User: What is the target, and where does the binder sit on it?

Reply: The target is a Bacteroidota protein containing the N-terminal domain of the ATP synthase F1 delta/epsilon subunit. The binder is a nanobody, modelled against a site made mostly of strands, where valines lie among polar and charged residues.

User: Here is the target sequence: MTVEIVTPEATLLSGEASQVLVPGSKSPFAMRENHQAIVSSLTPGVVKITRPNGEEVRVRISGNSVVEQHANRVVIVAQEAEMAE

And here is the starting nanobody: QVQLVESGGGLVQAGGSLRLSCAASGSISSMLSIGWYRQAPGKQRELVAVIFSSGYRYYADSVEGRSTISSDNAKNTVYLQLSSLKPEDTAVYYCNAISSSSGDSGGGEAYWGQGTQVTVSS

Predicted starting complex, target first:
């Protein structure tokens, strides 16, 4: 599964992921390989990306943001995003 | 390299409608997403609507029910229809396209238009 996080200014992150946890507008949810296709709005919060090797990467997003998962591709379009600790 | 040109903005009374166009100099069928953002004076740029390569469409809460994003791939053009316009919809509207990545980082390229002014009077 691939993940991309993009902002108006640039692509912040791109690569392989085994799981992507997002701050969905109603509740946080996780996307994994072969997840049913979904589009959801996101609230400000932290996207947690688990790489296939188990490494975790955190990205803080703010403003109106959206995620699409389709065909094992996750694309997050965020108004603002930065790498988090 | 893709250039985006917005048009269709203007002055409209509250309750009115406008159709914004985003004409691309190249194929839009290869983009991951094409969307519309807006920036009101003194505010940050905010997402309005996105059409994804899958055909899924997303609308910000502020315009849901009052807007429609669509594409015409033969014309390399994306449209944003706005209806029931309110003074708070006054902003510069920008088209954005995000291409597939092909680099070491795997990141895509973002393309922006110059913007088109929408002004809604009460």
């Amino acid at each position: 599964m691939t993940v991309e996080i993009v902002t108006p200014e640039a692509t912040l992150l791109s690569g392989e992921a085994s799981q992507v946890l997002v701050p969905g507008s109603k509740s946080p949810f996780a996307m994994r390989e072969n997840h049913q296709a979904i589009v959801s709005s996101l609230t400000p919060g932290v996207v947690k990306i688990t790489r296939p090797n188990g490494e975790e990467v955190r990205v803080r997003i703010s403003g109106n943001s959206v995620v699409e998962q389709h065909a094992n591709r996750v694309v997050i379009v965020a108004q603002e995003a930065e790498m988090a600790e | 390299q893709v250039q985006l040109v917005e048009s269709g903005g203007g002055l409209v009374q509250a309750g009115g409608s406008l159709r914004l166009s985003c004409a691309a100099s190249g194929s839009i069928s290869s983009m991951l997403s094409i969307g519309w953002y807006r920036q009101a004076p003194g505010k940050q740029r905010e997402l309005v609507a996105v059409i994804f390569s899958s055909g899924y469409r997303y609308y910000a809460d502020s315009v849901e029910g009052r807007s429609t994003i669509s594409s015409d791939n033969a014309k390399n053009t994306v449209y944003l229809q706005l209806s029931s316009l309110k003074p708070e919809d006054t902003a510069v509207y920008y088209c954005n396209a995000i291409s597939s990545s092909s680099g070491d980082s795997g990141g895509g390229e973002a393309y922006w238009g110059q913007g088109t002014q929408v002004t809604v009077s009460s």

How do they meet?

Reply: Numbering runs sequentially along each chain, with no antibody scheme. The binder's CDR2 covers target V39, S41, V66, E68, H70 and V77. CDR1 touches target R73, CDR3 reaches target V6, T11 and S14, and the framework meets target P8 and Q79. All structures and binding changes here are computed, not measured. Each design is compared with the reference, the best design so far.

User: If I introduce Y58R+S101V+S105T, does binding go down?

Reply: Yes, it is predicted to drop. In the reference, Y58 in CDR2 rests on target S41 and V66, while the two CDR3 serines offer little contact. The variant has no reliable docking, and the mutations cannot be judged separately.

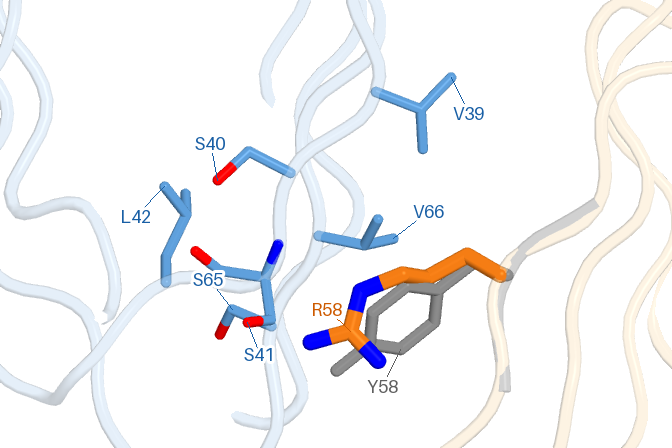
Y58R, overlaid on the earlier design's pose near target S41 and V66, with the old side chain gray, the new one orange and target residues blue. These views use one predicted model apiece and draw its polar contacts as dashes; the text goes by what most predictions agree on, which may be fewer bonds.

User: Does F52R gain or lose affinity for the target?

Reply: It loses predicted affinity. The F52 ring in CDR2 lies against target V66, E68 and V77. Arginine might seem a partner for E68, but no convincing complex emerges, perhaps because its charge suits the valines poorly.

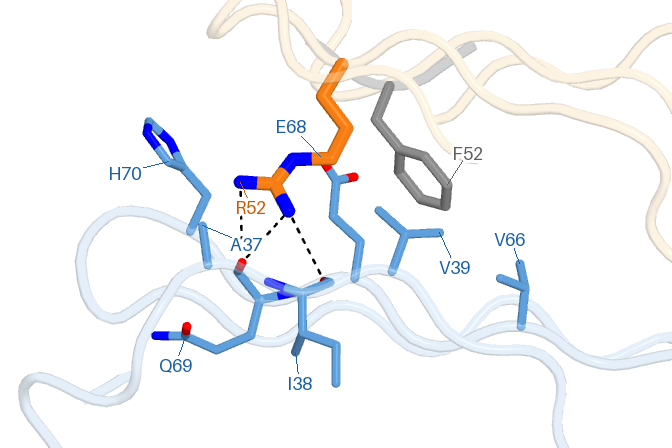
F52R near target V39, V66 and E68.

User: Could S33Y boost binding?

Reply: Yes, the model favors it. Serine at this CDR1 position only grazes target V77, whereas tyrosine packs against both V6 and V77, plausibly covering hydrophobic surface that serine leaves open. The backbone of framework L47 also gains hydrogen bonds to target N64 and Q79. S33Y joins the reference.

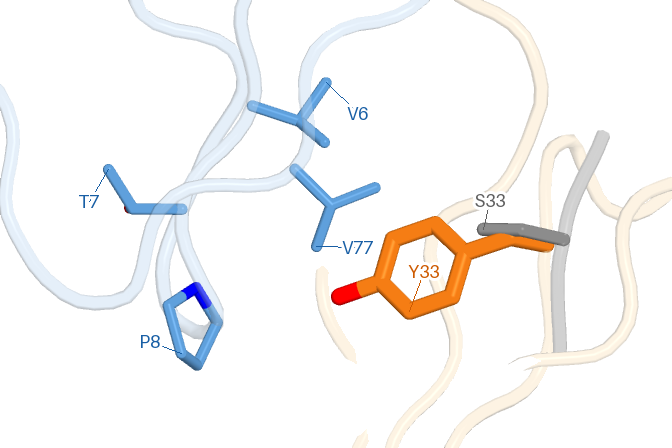
S33Y near target V6 and V77.

User: Would L32K+R57E+G106S be preferred over that reference?

Reply: No, neither is predicted to bind better. In CDR1, L32 touches target E4 and V75. Lysine gives up V75 but forms a salt bridge with E4 and a hydrogen bond to target T11, possibly an even trade. Binder positions 57 and 106 make little or no contact either way. The reference stays.

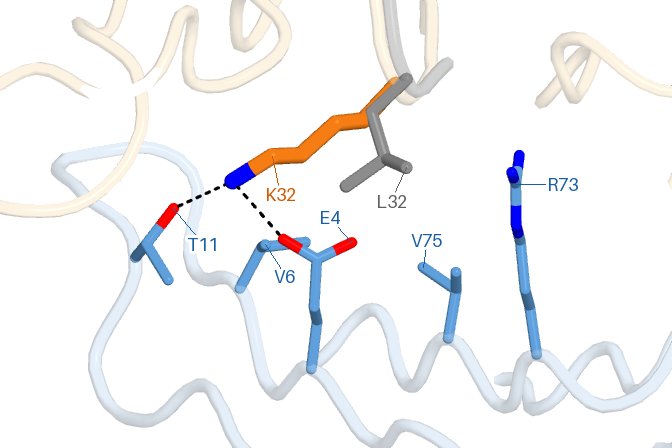
L32K near target E4, T11 and V75.

User: Does Y33K+S54N reduce affinity?

Reply: Yes, predicted affinity falls sharply, and the binder finds no dependable placement. Lysine replaces the ring on target V6 and V77 with a charged chain. Asparagine replaces the CDR2 serine that hydrogen-bonds to target E68 beside H70. Either or both could be responsible.

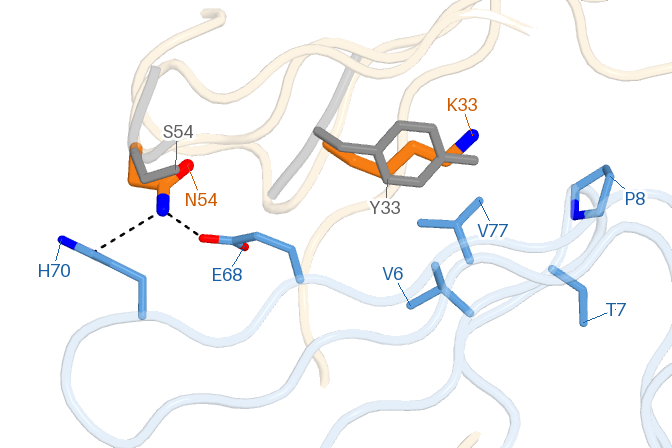
Y33K+S54N near target V6, E68, H70 and V77.

User: Would swapping the reference for Y58Q be an improvement?

Reply: No, it is a lateral move in the model, so Y58 stays. Tyrosine contacts target S41 and V66, while glutamine keeps V66 and lies against V39 and S40. This partly polar patch apparently does not require a ring.

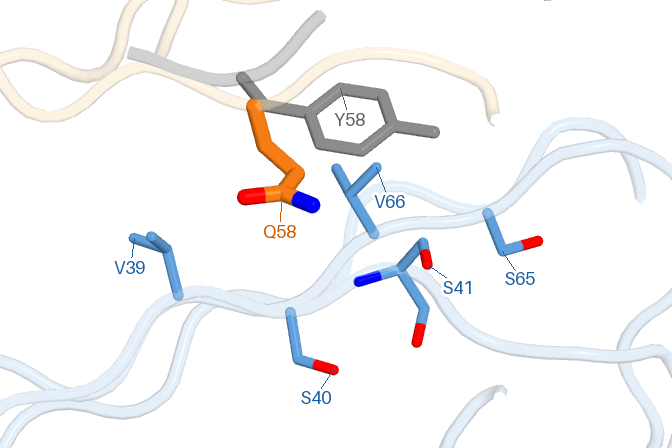
Y58Q near target V39, S40, S41 and V66.

User: If I introduce N96V, does binding go down?

Reply: Yes, computed binding drops. N96, at the base of CDR3, touches target P8 and hydrogen-bonds to its backbone. Valine's side chain cannot make that bond and keeps no lasting contact.

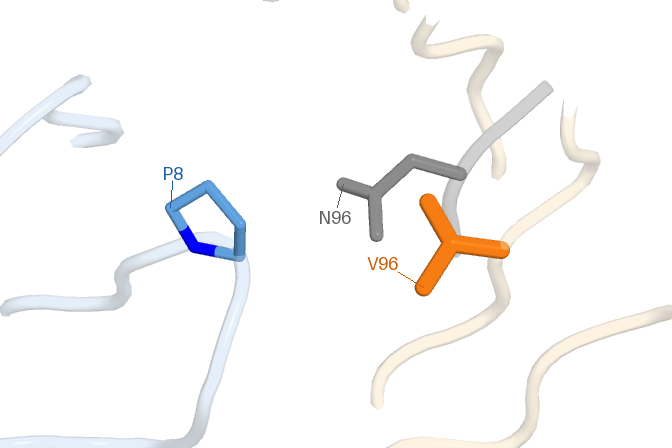
N96V near target P8.

User: Does Y58L+I98P+G106L gain or lose affinity?

Reply: It loses a great deal of predicted affinity, with no trustworthy pose. The reference has Y58 on target S41 and V66, I98 of CDR3 on target V6, and G106 free of the target. Proline could distort CDR3, though no design tests it alone.

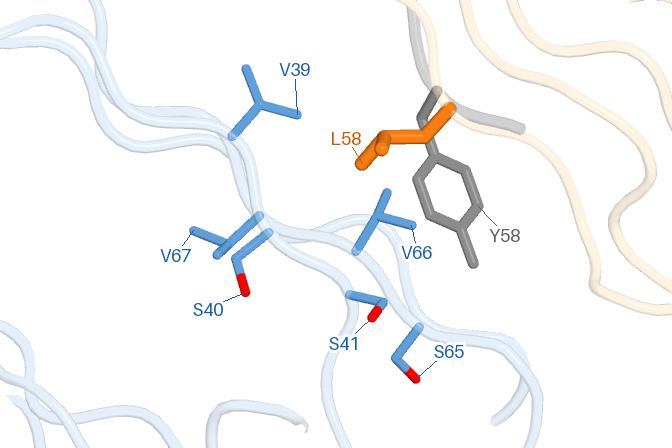
Y58L near target S41 and V66.

User: Could S101R boost binding?

Reply: No, binding is expected to stay level. Neither side chain at this CDR3 position holds on to the target, so the added charge finds no partner there. Binder L47 loses its bond to target N64 at no evident cost. The reference is unchanged.

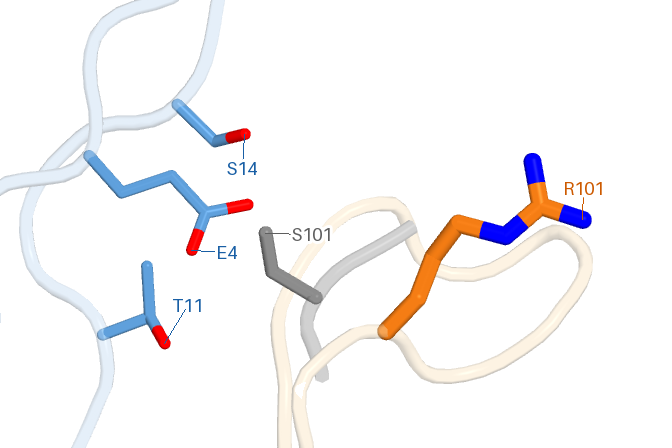
S101R with target E4, T11 and S14.

User: Would Y33P+F52W+G108R be preferred over the reference?

Reply: No, they are predicted to bind about equally. Proline loses Y33's packing on target V6 and V77. Tryptophan keeps F52's contacts with target V66, E68 and V75 but not V77, and R108 in CDR3 only skims the surface. The binder shifts, and framework Q44, E46 and L47 gain contacts with target E80, Q79 and V77, respectively, which may compensate. The reference stays.

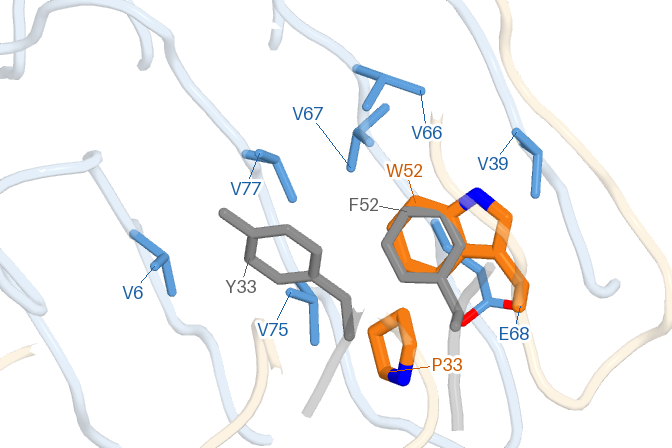
Y33P+F52W near target V6, V66, E68, V75 and V77.

User: Does F52A reduce affinity?

Reply: Yes, predicted affinity decreases greatly, and no credible complex forms. A methyl group cannot span target V66, E68, V75 and V77 as the ring does, which suggests that F52 is an anchor.

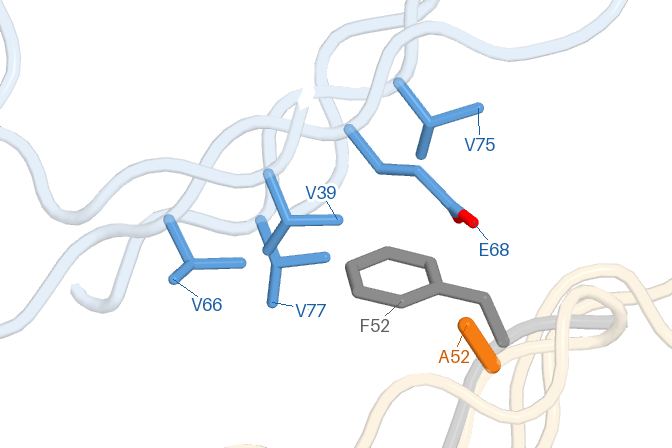
F52A near target V66, E68, V75 and V77.

User: Would switching to L32M+Y56L+Y58R be an improvement?

Reply: No, the model shows a setback. M32 keeps target E4 but loses V75. In CDR2, L56 keeps target V39 and E68 but loses A37. R58 lies along target V39, S40 and V66 and hydrogen-bonds to S41, so arginine can fit here. The lost packing may outweigh that bond.

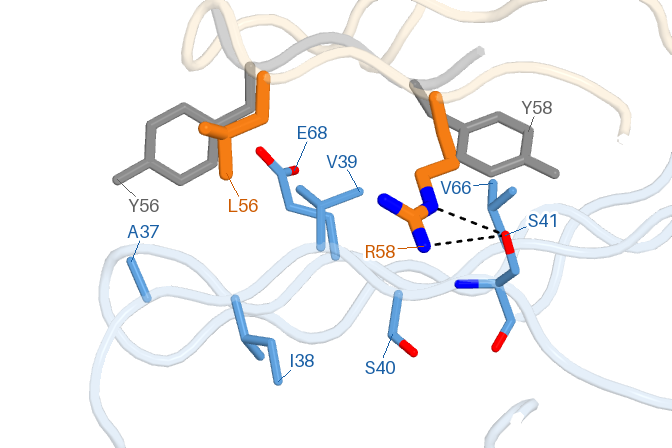
Y56L+Y58R near target A37, V39, S41, V66 and E68.

User: If I introduce N96M, does binding go down?

Reply: Yes, it drops in the prediction. Methionine gives up asparagine's hold on target P8 and merely brushes V6, while binder L47 loses its bond to target N64. Both hydrophobic replacements fare worse, pointing to the value of the hydrogen bond to P8's backbone.

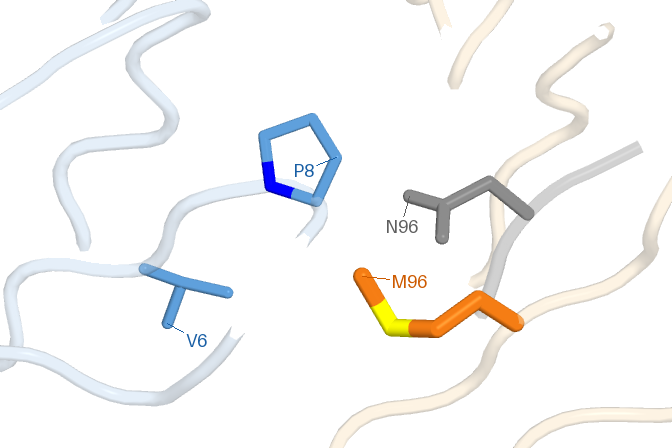
N96M near target V6 and P8.

User: Does G103A+A110Q gain or lose affinity?

Reply: It gains a great deal of predicted affinity. Both positions are in CDR3. A110 rests against target E9, whereas glutamine hydrogen-bonds to the backbone of target T7. Framework Q44 also gains a hydrogen bond to target E80, and L47 packs on target V77. Position 103 stays out of contact, making Q110 the likelier contributor, though neither is tested alone. Both join the reference.

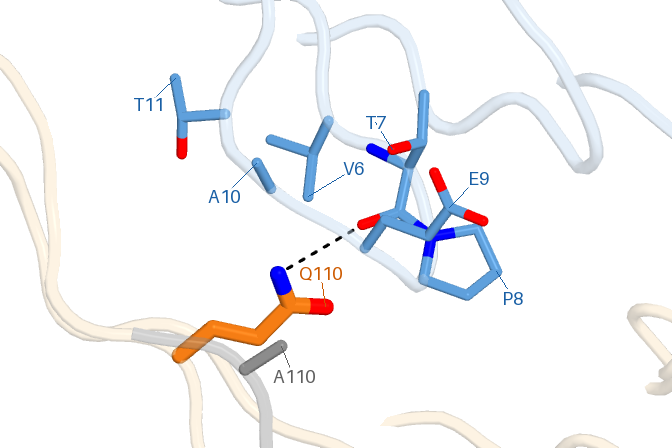
A110Q near target T7 and E9.

User: Could S54Y+Y58N+G106S boost binding?

Reply: No, it is expected to reduce binding greatly. Y54 still touches target H70 but loses serine's hydrogen bond to E68. N58 keeps target V66, adds V39 and hydrogen-bonds to S41. S106 loses the backbone bond that glycine makes to target S14 in this reference, and binder S101 loses its bond to target E4. These broken bonds plausibly share the blame.

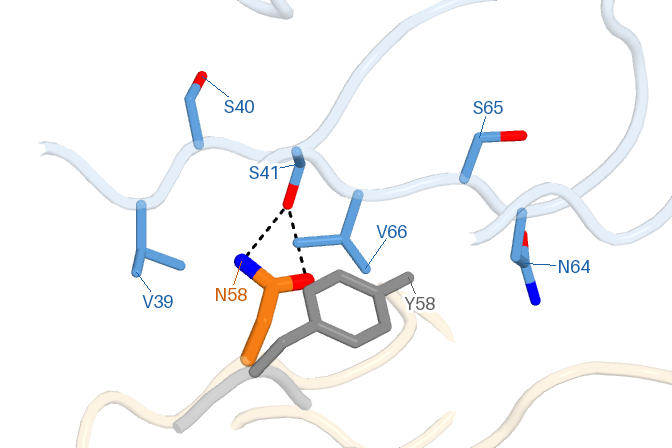
Y58N near target V39, S41 and V66.

User: Would F52M be preferred over the reference?

Reply: No, the reference is predicted to bind better. Phenylalanine here reaches target V39, V66, E68, V75 and V77, while methionine retains only E68 and V77. Binder Y56 also loses target A37. New contacts from binder S53 to target E68 and from E46 to target Q79 do not make up the difference. Hydrophobicity without a broad ring seems insufficient.

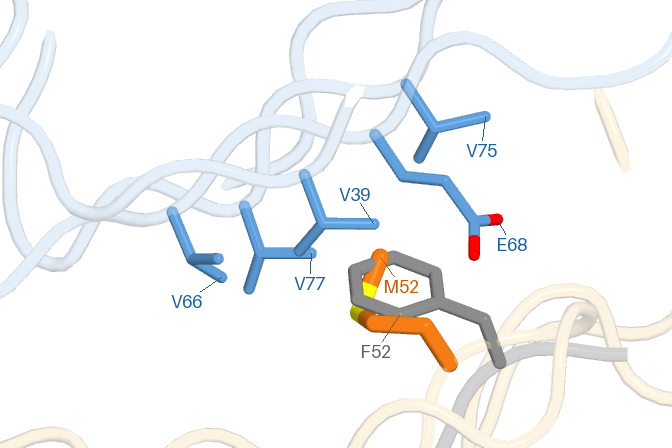
F52M near target V39, V66, E68, V75 and V77.

User: Does L32T+Y56R+I98L reduce affinity?

Reply: No, predicted affinity increases. Position 32 moves from target R73 to V75, R56 keeps tyrosine's contacts with target A37 and V39, and L98 stays on target V6. Binder G108 gains a backbone hydrogen bond to target E4 and Q110 adds packing on V6, while F52 loses target V77 and S101 loses E4. CDR3 may be settling better, but the contacts single out no mutation. All three join the reference.

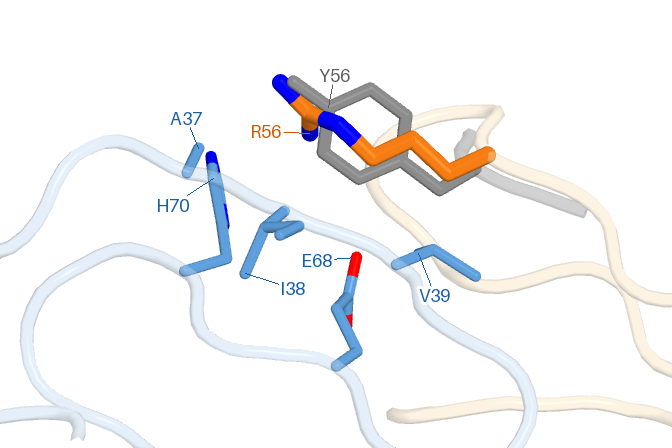
Y56R near target A37 and V39.

User: Would switching to G106N be an improvement?

Reply: No, it is a lateral change in the model. Glycine and asparagine at this CDR3 position both only brush target S14, so the amide adds nothing evident. G106 stays.

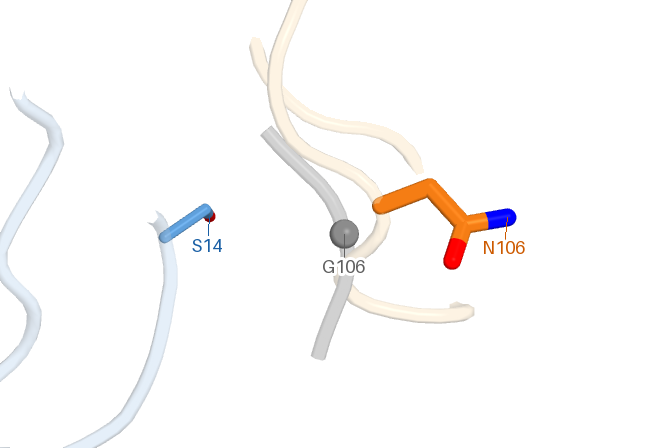
G106N near target S14.

User: If I introduce S54D+Y58T+Q110P, does binding go down?

Reply: Yes, predicted binding drops steeply, leaving no reliable pose. Aspartate puts a negative charge where serine bonds to target E68, threonine shortens the side chain on target S41 and V66, and proline removes the amide that bonds to target T7. Each is a plausible cause.

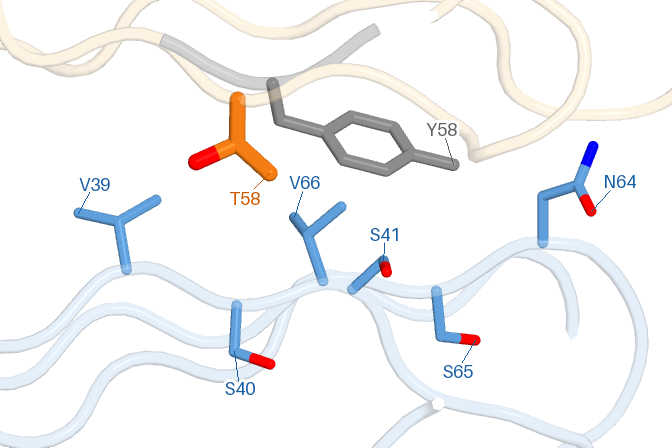
Y58T near target S41 and V66.

User: Which design is best overall?

Reply: It carries L32T+S33Y+Y56R+I98L+G103A+A110Q, has a confidently modelled interface and is predicted to bind far better than the start.

Its sequence is: QVQLVESGGGLVQAGGSLRLSCAASGSISSMTYIGWYRQAPGKQRELVAVIFSSGRRYYADSVEGRSTISSDNAKNTVYLQLSSLKPEDTAVYYCNALSSSSADSGGGEQYWGQGTQVTVSS

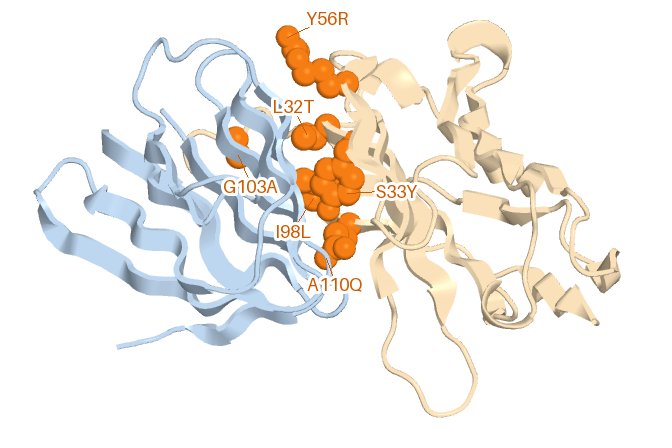
The final complex, with the target pale blue, the binder pale orange and side chains that differ from the start as orange spheres.

User: What does this target want from a binder?

Reply: The predictions favor aromatic rings over its valines: F52 on target V39 and V66 beside E68, and Y33 on target V75 and V77. Binder L98 supplies aliphatic packing on target V6. They also favor neutral polar side chains placed for hydrogen bonds: N96 near the backbone of target P8, Q110 at the backbone of T7, and S54 at E68, although the evidence for the last two comes from combined mutations. The framework contributes too, with Y37 and W112 on target P8, and Q44, E46 and L47 around target N64, Q79 and E80.

Binder position 58 tolerates glutamine as well as tyrosine, and positions 101 and 106 accept the single mutations tried without benefit. The predictions argue against alanine, methionine or arginine at 52 and hydrophobic replacements at 96. More tentatively, they discourage replacing S54 or putting proline at 98 or 110.